User: The target is a DUF433 domain-containing protein from candidate division MSBL1.

Target sequence: MSEVKGKGSKIVKNEEVLGGKPRIEGTRIGVVDIVELYSELDYHPERIATELDLRIEQVFSALQYFYEHPNEIREEMKKRRNCSKNG

Starting nanobody, numbered sequentially: QVQLVESGGGLVQAGGTLKLSCAASGSIADIDIMAWYRQAPGKQRELVASILASGIIVYADSVKGRFTISKDNAENTLYLRMNSLKPEDTAVYYCKAIRLLLHGSLNYWGQGTQVTVSS

Modelled complex:
Amino acid sequence: MSEVKGKGSKIVKNEEVLGGKPRIEGTRIGVVDIVELYSELDYHPERIATELDLRIEQVFSALQYFYEHPNEIREEMKKRRNCSKNG
Amino acid sequence: QVQLVESGGGLVQAGGTLKLSCAASGSIADIDIMAWYRQAPGKQRELVASILASGIIVYADSVKGRFTISKDNAENTLYLRMNSLKPEDTAVYYCKAIRLLLHGSLNYWGQGTQVTVSS
Repeated sequence: MSEVKGKGSKIVKNEEVLGGKPRIEGTRIGVVDIVELYSELDYHPERIATELDLRIEQVFSALQYFYEHPNEIREEMKKRRNCSKNG
Repeated sequence: QVQLVESGGGLVQAGGTLKLSCAASGSIADIDIMAWYRQAPGKQRELVASILASGIIVYADSVKGRFTISKDNAENTLYLRMNSLKPEDTAVYYCKAIRLLLHGSLNYWGQGTQVTVSS
């Protein structure tokens, strides 16, 4: 624990929280929420941290997770639309 | 296409209240993110409040506690209730809607509604 004290920003998955979707440890904030703010709403990481009451390293951990697992996160962002009809 | 039309702006004295509406028309079933932005004269457009795809609501610090964003899916309308208005809130307020795609997104903007707060 001592070596990873600053890593209290870990990205975790627990089936009981957000259906097992990747999230910032100790919060209900998903990686997809950070990605939406950063990529779609043009928030700077520092502002994301301020607006969500997070440490900056937590925001960067979520972004790092996204860049390491882009397809997983893109599919998570789409899941709520998988019931849409094409006609 | 989605079309967004803002209303509810106007002139109000400091300390007053306004409620902005953003009516959406067209194919709105797949809108994932909705937000309010504002642009004061000579400044860059800034995000004021948003409702993320997850339902999480995010406010700019400058409006937190004074503004409330909400959405009425039955009326296809996004709202911004603005309390305790300050002259610094004077701006054109814009509604934004985003449809997320597998790669990229589609962005829709309203034409804006003027809010002027006099001291």

All structures and binding effects here are model predictions, not experimental findings.

In the first round, what do D30S and D32N do in CDR1?

Model: They give a predicted gain and become the reference. Ser30 packs on the target's Arg81, which Asp30 only grazed, while Asn32 leaves Arg81 to brush Glu36, Met77 and Arg80. Some hydrogen bonds disappear elsewhere, but the binder's Asp61 gains a salt bridge to the target's Arg47. Removing negative charge near Glu36 may help, though this round cannot separate the two mutations.

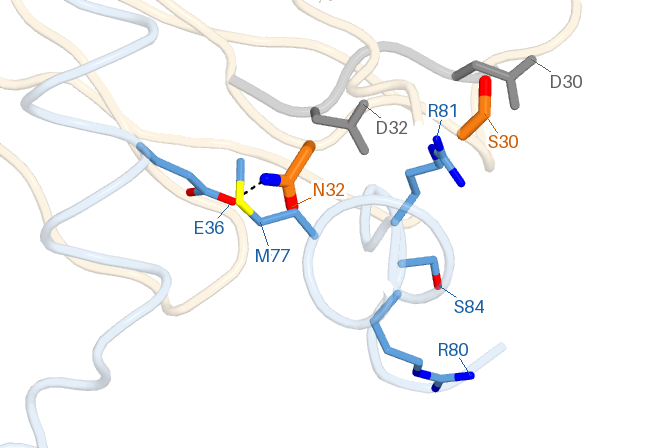
D30S and D32N near Glu36, Met77, Arg80 and Arg81, with old side chains gray, new ones orange and target residues blue. Each close-up shows one of several predicted models, with close polar atoms joined by dashes; the text follows the consensus of the predictions, so the two can differ.

User: What about A29E, in the same loop?

Model: Predicted affinity is about unchanged, so the reference keeps Ala29. Alanine skims the target's Arg81 and Asn82, whereas glutamate adds a backbone hydrogen bond to Arg81 and packs on Lys85. These contacts near the target's tail seem to count for little.

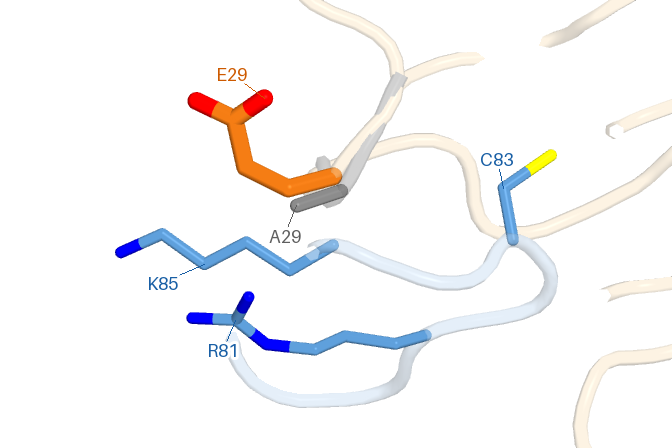
A29E beside the target's Arg81, Cys83 and Lys85.

User: And S30R with I31D?

Model: The pair ranks worse and is dropped. Ser30 lay against the target's Arg81, and Ile31 packed on Cys83 with a main-chain hydrogen bond to Asn82. Neither replacement holds a steady contact. Arginine may be repelled by this basic stretch, and aspartate cannot supply isoleucine's nonpolar surface.

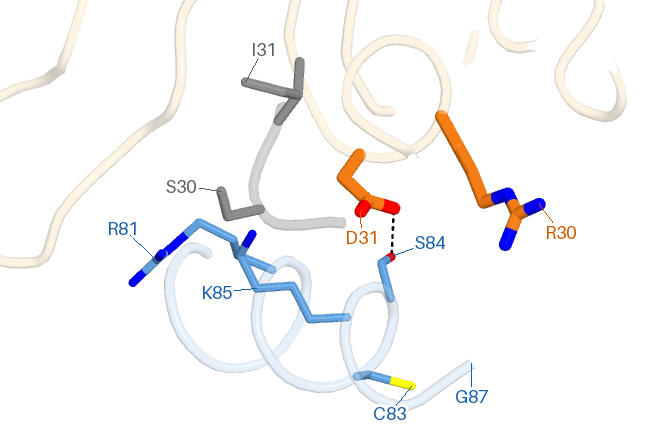
S30R and I31D with the target's Arg81, Cys83 and Lys85.

User: How does L52A fare in CDR2?

Model: It brings a large predicted loss and is discarded. The binder's Leu52 rests on Asp33, Glu36 and Leu37 of a target helix, and with alanine the complex has no reliable predicted arrangement. That suggests the leucine is an anchor whose space a methyl group cannot fill.

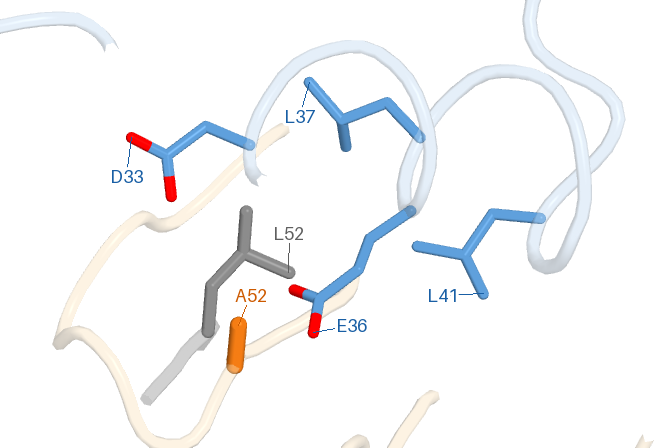
L52A facing the target's Asp33, Glu36, Leu37 and Leu41.

User: What happens with L100V in CDR3?

Model: Predicted affinity increases, and Val100 joins the reference. Leucine packed on the target's Glu36, Glu40 and Met77, and valine retains only the last two. The shorter side chain may fit with less crowding, or leave the charged Glu36 freer to find polar partners.

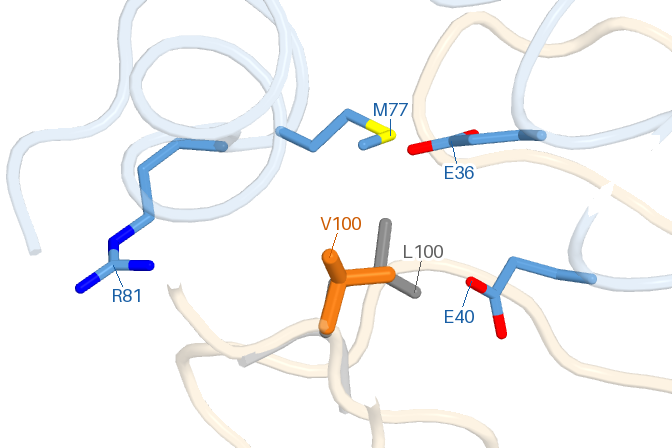
L100V among the target's Glu36, Glu40 and Met77.

User: Next, what about L52F together with A53Q?

Model: This variant is far inferior by the score, so the reference stands. Where the binder's Leu52 packed on Asp33 and Leu37, phenylalanine meets Glu36, Leu37 and Leu41. Gln53 loosens alanine's packing on the target's Arg80, and the Asp61 salt bridge to Arg47 disappears. Added bulk plausibly shifts the binder, though either mutation could be responsible.

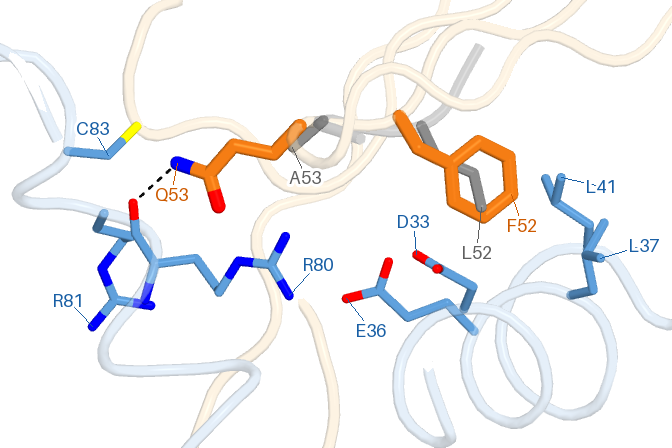
L52F and A53Q near the target's Asp33, Glu36, Leu37, Leu41 and Arg80.

User: What do Y59N and L102I do?

Model: They rank about level with the reference and are not kept. In CDR2, Asn59 preserves tyrosine's backbone hydrogen bond to the target's Arg47, which needs no aromatic ring. In CDR3, Ile102 keeps leucine's packing on Glu75 and adds Lys78 and a backbone bond to Arg74, without evident benefit.

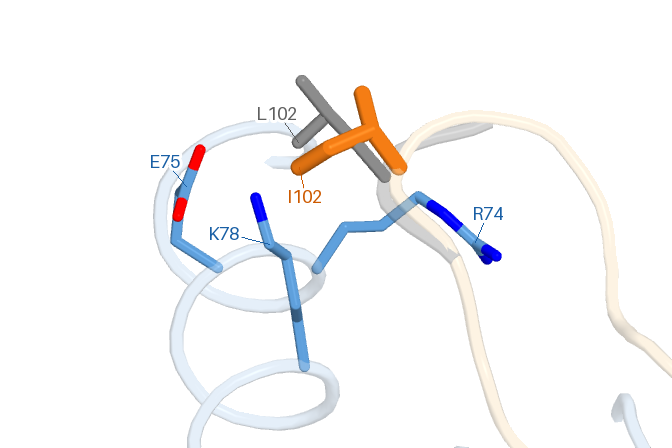
L102I beside the target's Arg74, Glu75 and Lys78.

User: And A53S by itself?

Model: It is expected to make little difference, so Ala53 stays. Serine still packs on the target's Arg80 and adds hydrogen bonds to Glu36 and Arg80. Meanwhile, the binder's Asn32 trades a bond to Glu36 for one to Arg80's backbone, so the changes may roughly cancel.

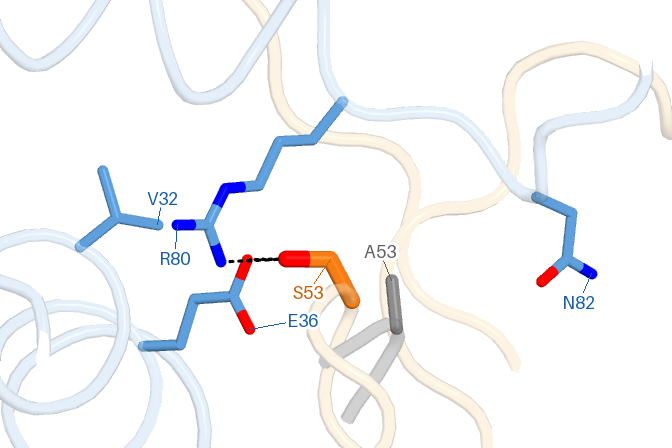
A53S with the target's Val32, Glu36, Arg80 and Asn82.

User: How do V100L, L102I and S105R fare together in CDR3?

Model: Predicted affinity decreases sharply, and all three are dropped. Leu100 regains the target's Glu36, Ile102 reaches Lys78, and Arg105 replaces serine's hydrogen bond to Glu40 with a salt bridge and a bond to its backbone. However, the binder's Ile98 leaves Glu40 and Asn32 loses its bond to Glu36. Undoing the favorable valine probably contributes, and arginine may crowd Glu40 despite the matching charge.

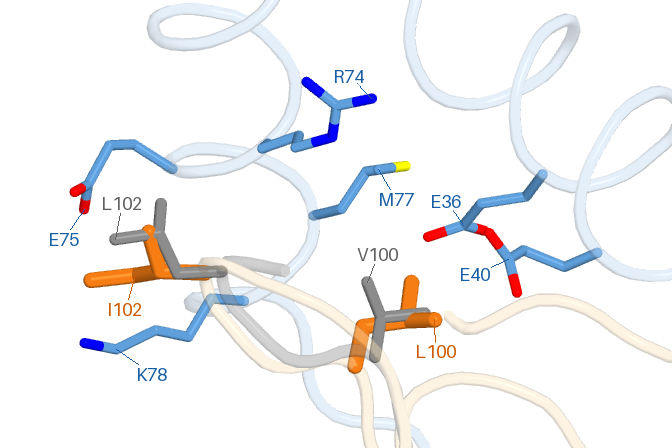
V100L and L102I near the target's Glu36, Glu40, Glu75, Met77 and Lys78.

User: What if S30D restores the starting aspartate?

Model: The ranking holds about steady, and Ser30 remains. Serine only grazes the target's Arg81 in this reference, and aspartate only grazes Asn82. This indifference hints that D32N mattered more in the first round.

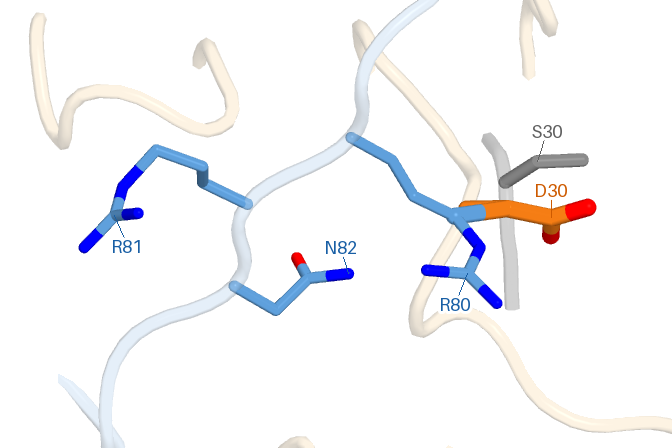
S30D near the target's Arg80, Arg81 and Asn82.

User: What about S50F, V58L and Y59D in CDR2?

Model: They are expected to hurt and are not carried forward. Phe50 packs on the target's Leu37, Leu41 and Tyr43, a patch serine scarcely reached. Leu58 keeps valine's contact with Glu51 but swaps Tyr43 for the target's Leu52, and Asp59 loses the backbone bond to Arg47. The binder's Leu52 also leaves Leu37, and the Asp61 salt bridge breaks. The new ring may displace established contacts, but its effect is not isolated.

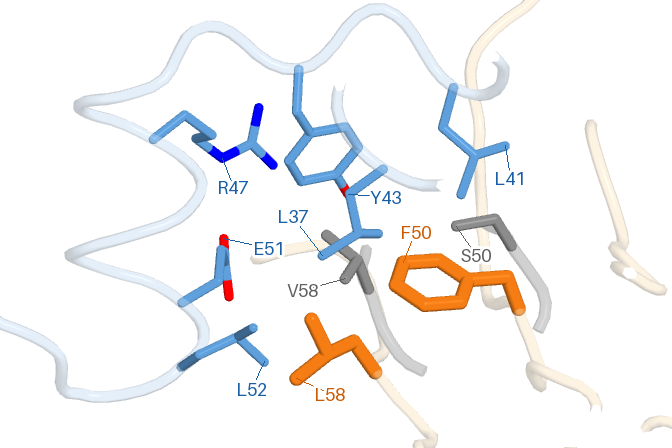
S50F and V58L with the target's Leu37, Leu41, Tyr43, Glu51 and Leu52.

User: And A53S, V58L and H103N in one round?

Model: The combination is superior by the score and becomes the reference. Ser53 again hydrogen-bonds to the target's Glu36 and Arg80, while Asn32 loses its bond to Glu36. Leu58 keeps valine's contacts with Tyr43 and Glu51 and extends to Leu37. In CDR3, Asn103 brushes Arg74, where histidine had no stable partner. Since A53S alone was neutral, fuller packing by Leu58 is a plausible cause, though Asn103 or the combination could matter.

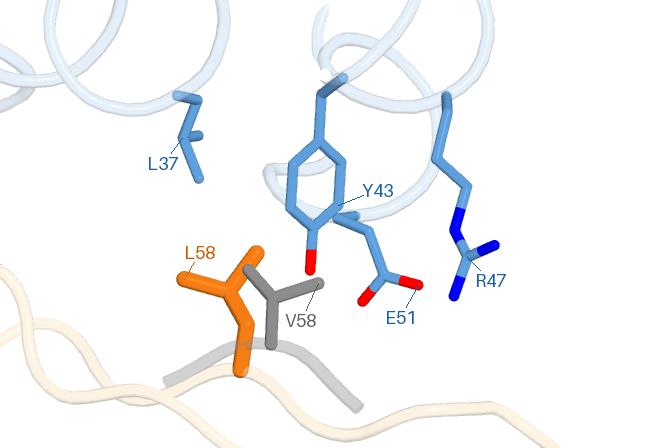
V58L against the target's Leu37, Tyr43, Arg47 and Glu51.

User: What does L58E do at that spot?

Model: It gives a predicted loss, so Leu58 stays. The packing on the target's Leu37, Tyr43 and Glu51 vanishes, and a negative charge now sits close to Glu51. Lost hydrophobic contact and repulsion probably both contribute.

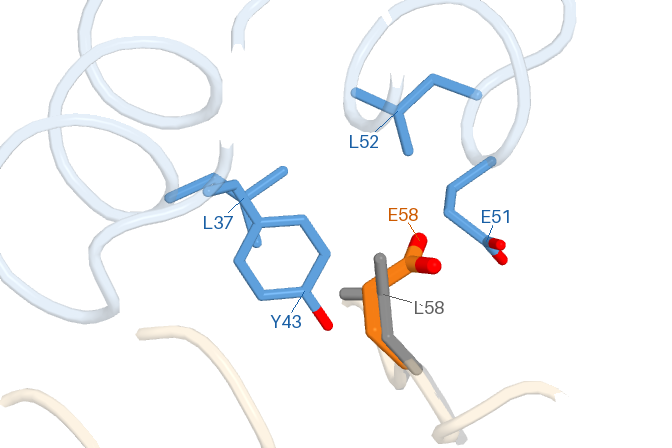
L58E near the target's Leu37, Tyr43 and Glu51.

User: How about I57T with R99L?

Model: Predicted affinity hardly moves, and neither is kept. Position 57 in CDR2 has no steady target contact with either residue. In CDR3, Leu99 replaces arginine's like-charge approach to the target's Arg81 with packing, and the binder's Ser30 gains hydrogen bonds to the backbone of Arg81 and Asn82. These apparent improvements do not explain the flat result.

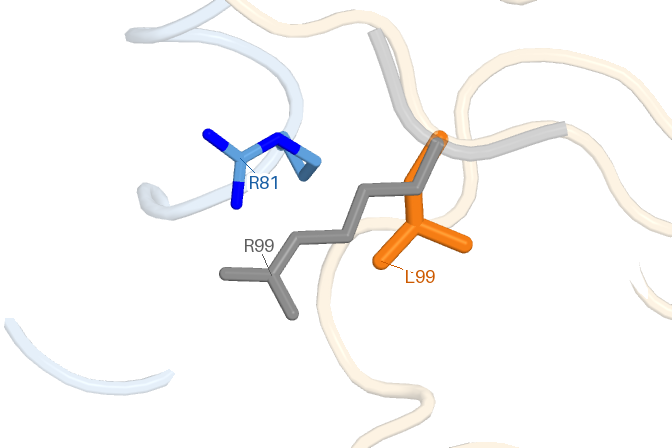
R99L beside the target's Arg81.

User: What happens with I33F in CDR1?

Model: It ranks worse, so the reference retains Ile33. Both side chains pack on the target's Glu36, Glu40 and Leu41. With phenylalanine, the framework's Leu47 gains Leu41 but Val100 loses Glu40, which suggests the ring is too bulky to share this surface with CDR3.

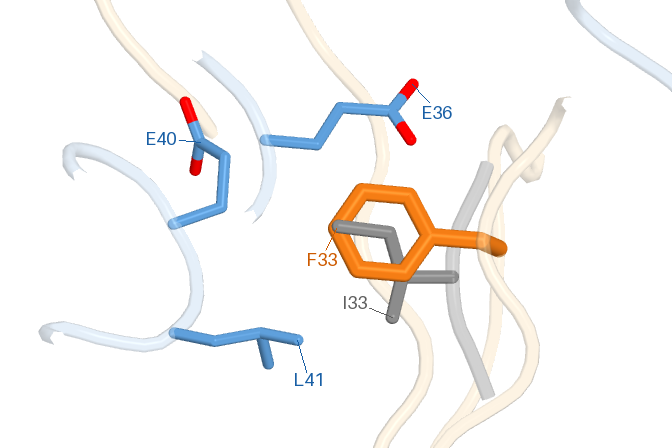
I33F against the target's Glu36, Glu40 and Leu41.

User: And N32V with I98L?

Model: The predicted loss is large, and both are discarded. Val32 packs on the target's Arg81 but cannot reproduce asparagine's hydrogen bond to the backbone of Met77. In CDR3, Leu98 contacts Glu40 as isoleucine did, yet Val100 loses that contact. The missing bond, the altered branching or both may be responsible.

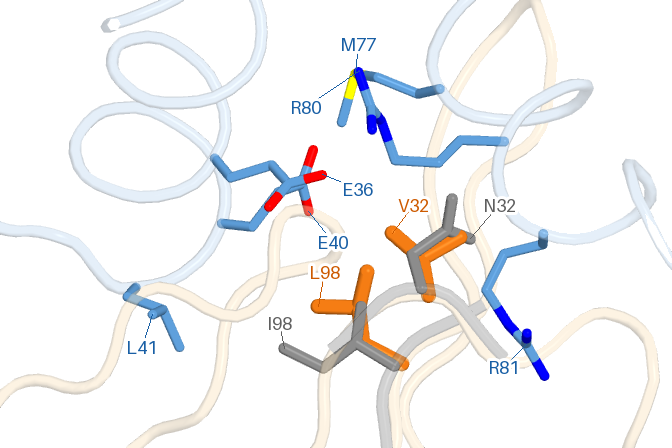
N32V and I98L near the target's Glu36, Glu40, Met77 and Arg81.

User: What do L52Y, S54I and G104D do?

Model: They rank far worse and are dropped. In the reference, the binder's Leu52 packs on Asp33 and Leu37, Ser54 hydrogen-bonds to Asp33, and Gly104 makes a backbone bond to Arg74. The variant has no dependable predicted placement, so its contacts cannot be read. Tyrosine may overfill the anchor site, isoleucine lacks serine's hydroxyl, and aspartate may restrict the CDR3 backbone.

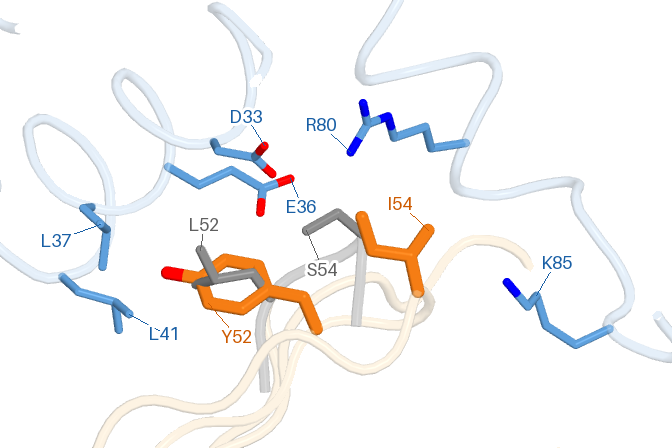
L52Y and S54I laid onto the earlier design's pose, near the target's Asp33, Glu36 and Leu37.

User: Which design is best overall, and what does this target want?

Model: The reference from the twelfth round is best, ranking far better than the start, with a confidently predicted interface. It carries D30S, D32N, A53S, V58L, L100V and H103N.

Final sequence: QVQLVESGGGLVQAGGTLKLSCAASGSIASINIMAWYRQAPGKQRELVASILSSGIILYADSVKGRFTISKDNAENTLYLRMNSLKPEDTAVYYCKAIRVLLNGSLNYWGQGTQVTVSS

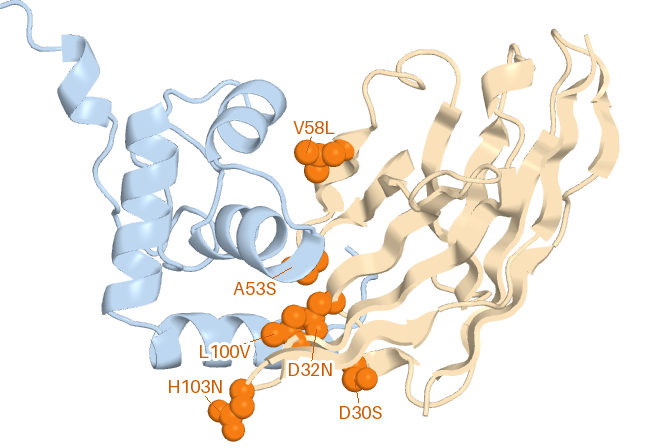
The final complex, with the target pale blue, the binder pale orange and side chains that differ from the start as orange spheres.

The predictions favor medium-sized aliphatic side chains along the target helix from Asp33 to Leu41. The binder's Leu52 covers Asp33 and Leu37, and Leu58 spans Leu37, Tyr43 and Glu51. Ile33, Ile98 and the compact Val100 gather around Glu40.

Around this core, they favor small, neutral hydrogen-bonding residues: Asn32 for the backbone of the target's Met77, Ser54 for Asp33 and Ser105 for Glu40, with serine or alanine at 53. CDR3 backbone bonds hold the target's Arg74, while the framework's Asp61 and Lys64 pair with Arg47 and Glu51, although these are not tested individually.

The predictions disfavor alanine at binder position 52, phenylalanine at 33, leucine at 100 and glutamate at 58. Variants with aromatics at 50 or 52 also rank worse, though always alongside other mutations. Extra contacts with the target's tail bring no predicted gain, so preserving the fit on the central helix appears to matter most.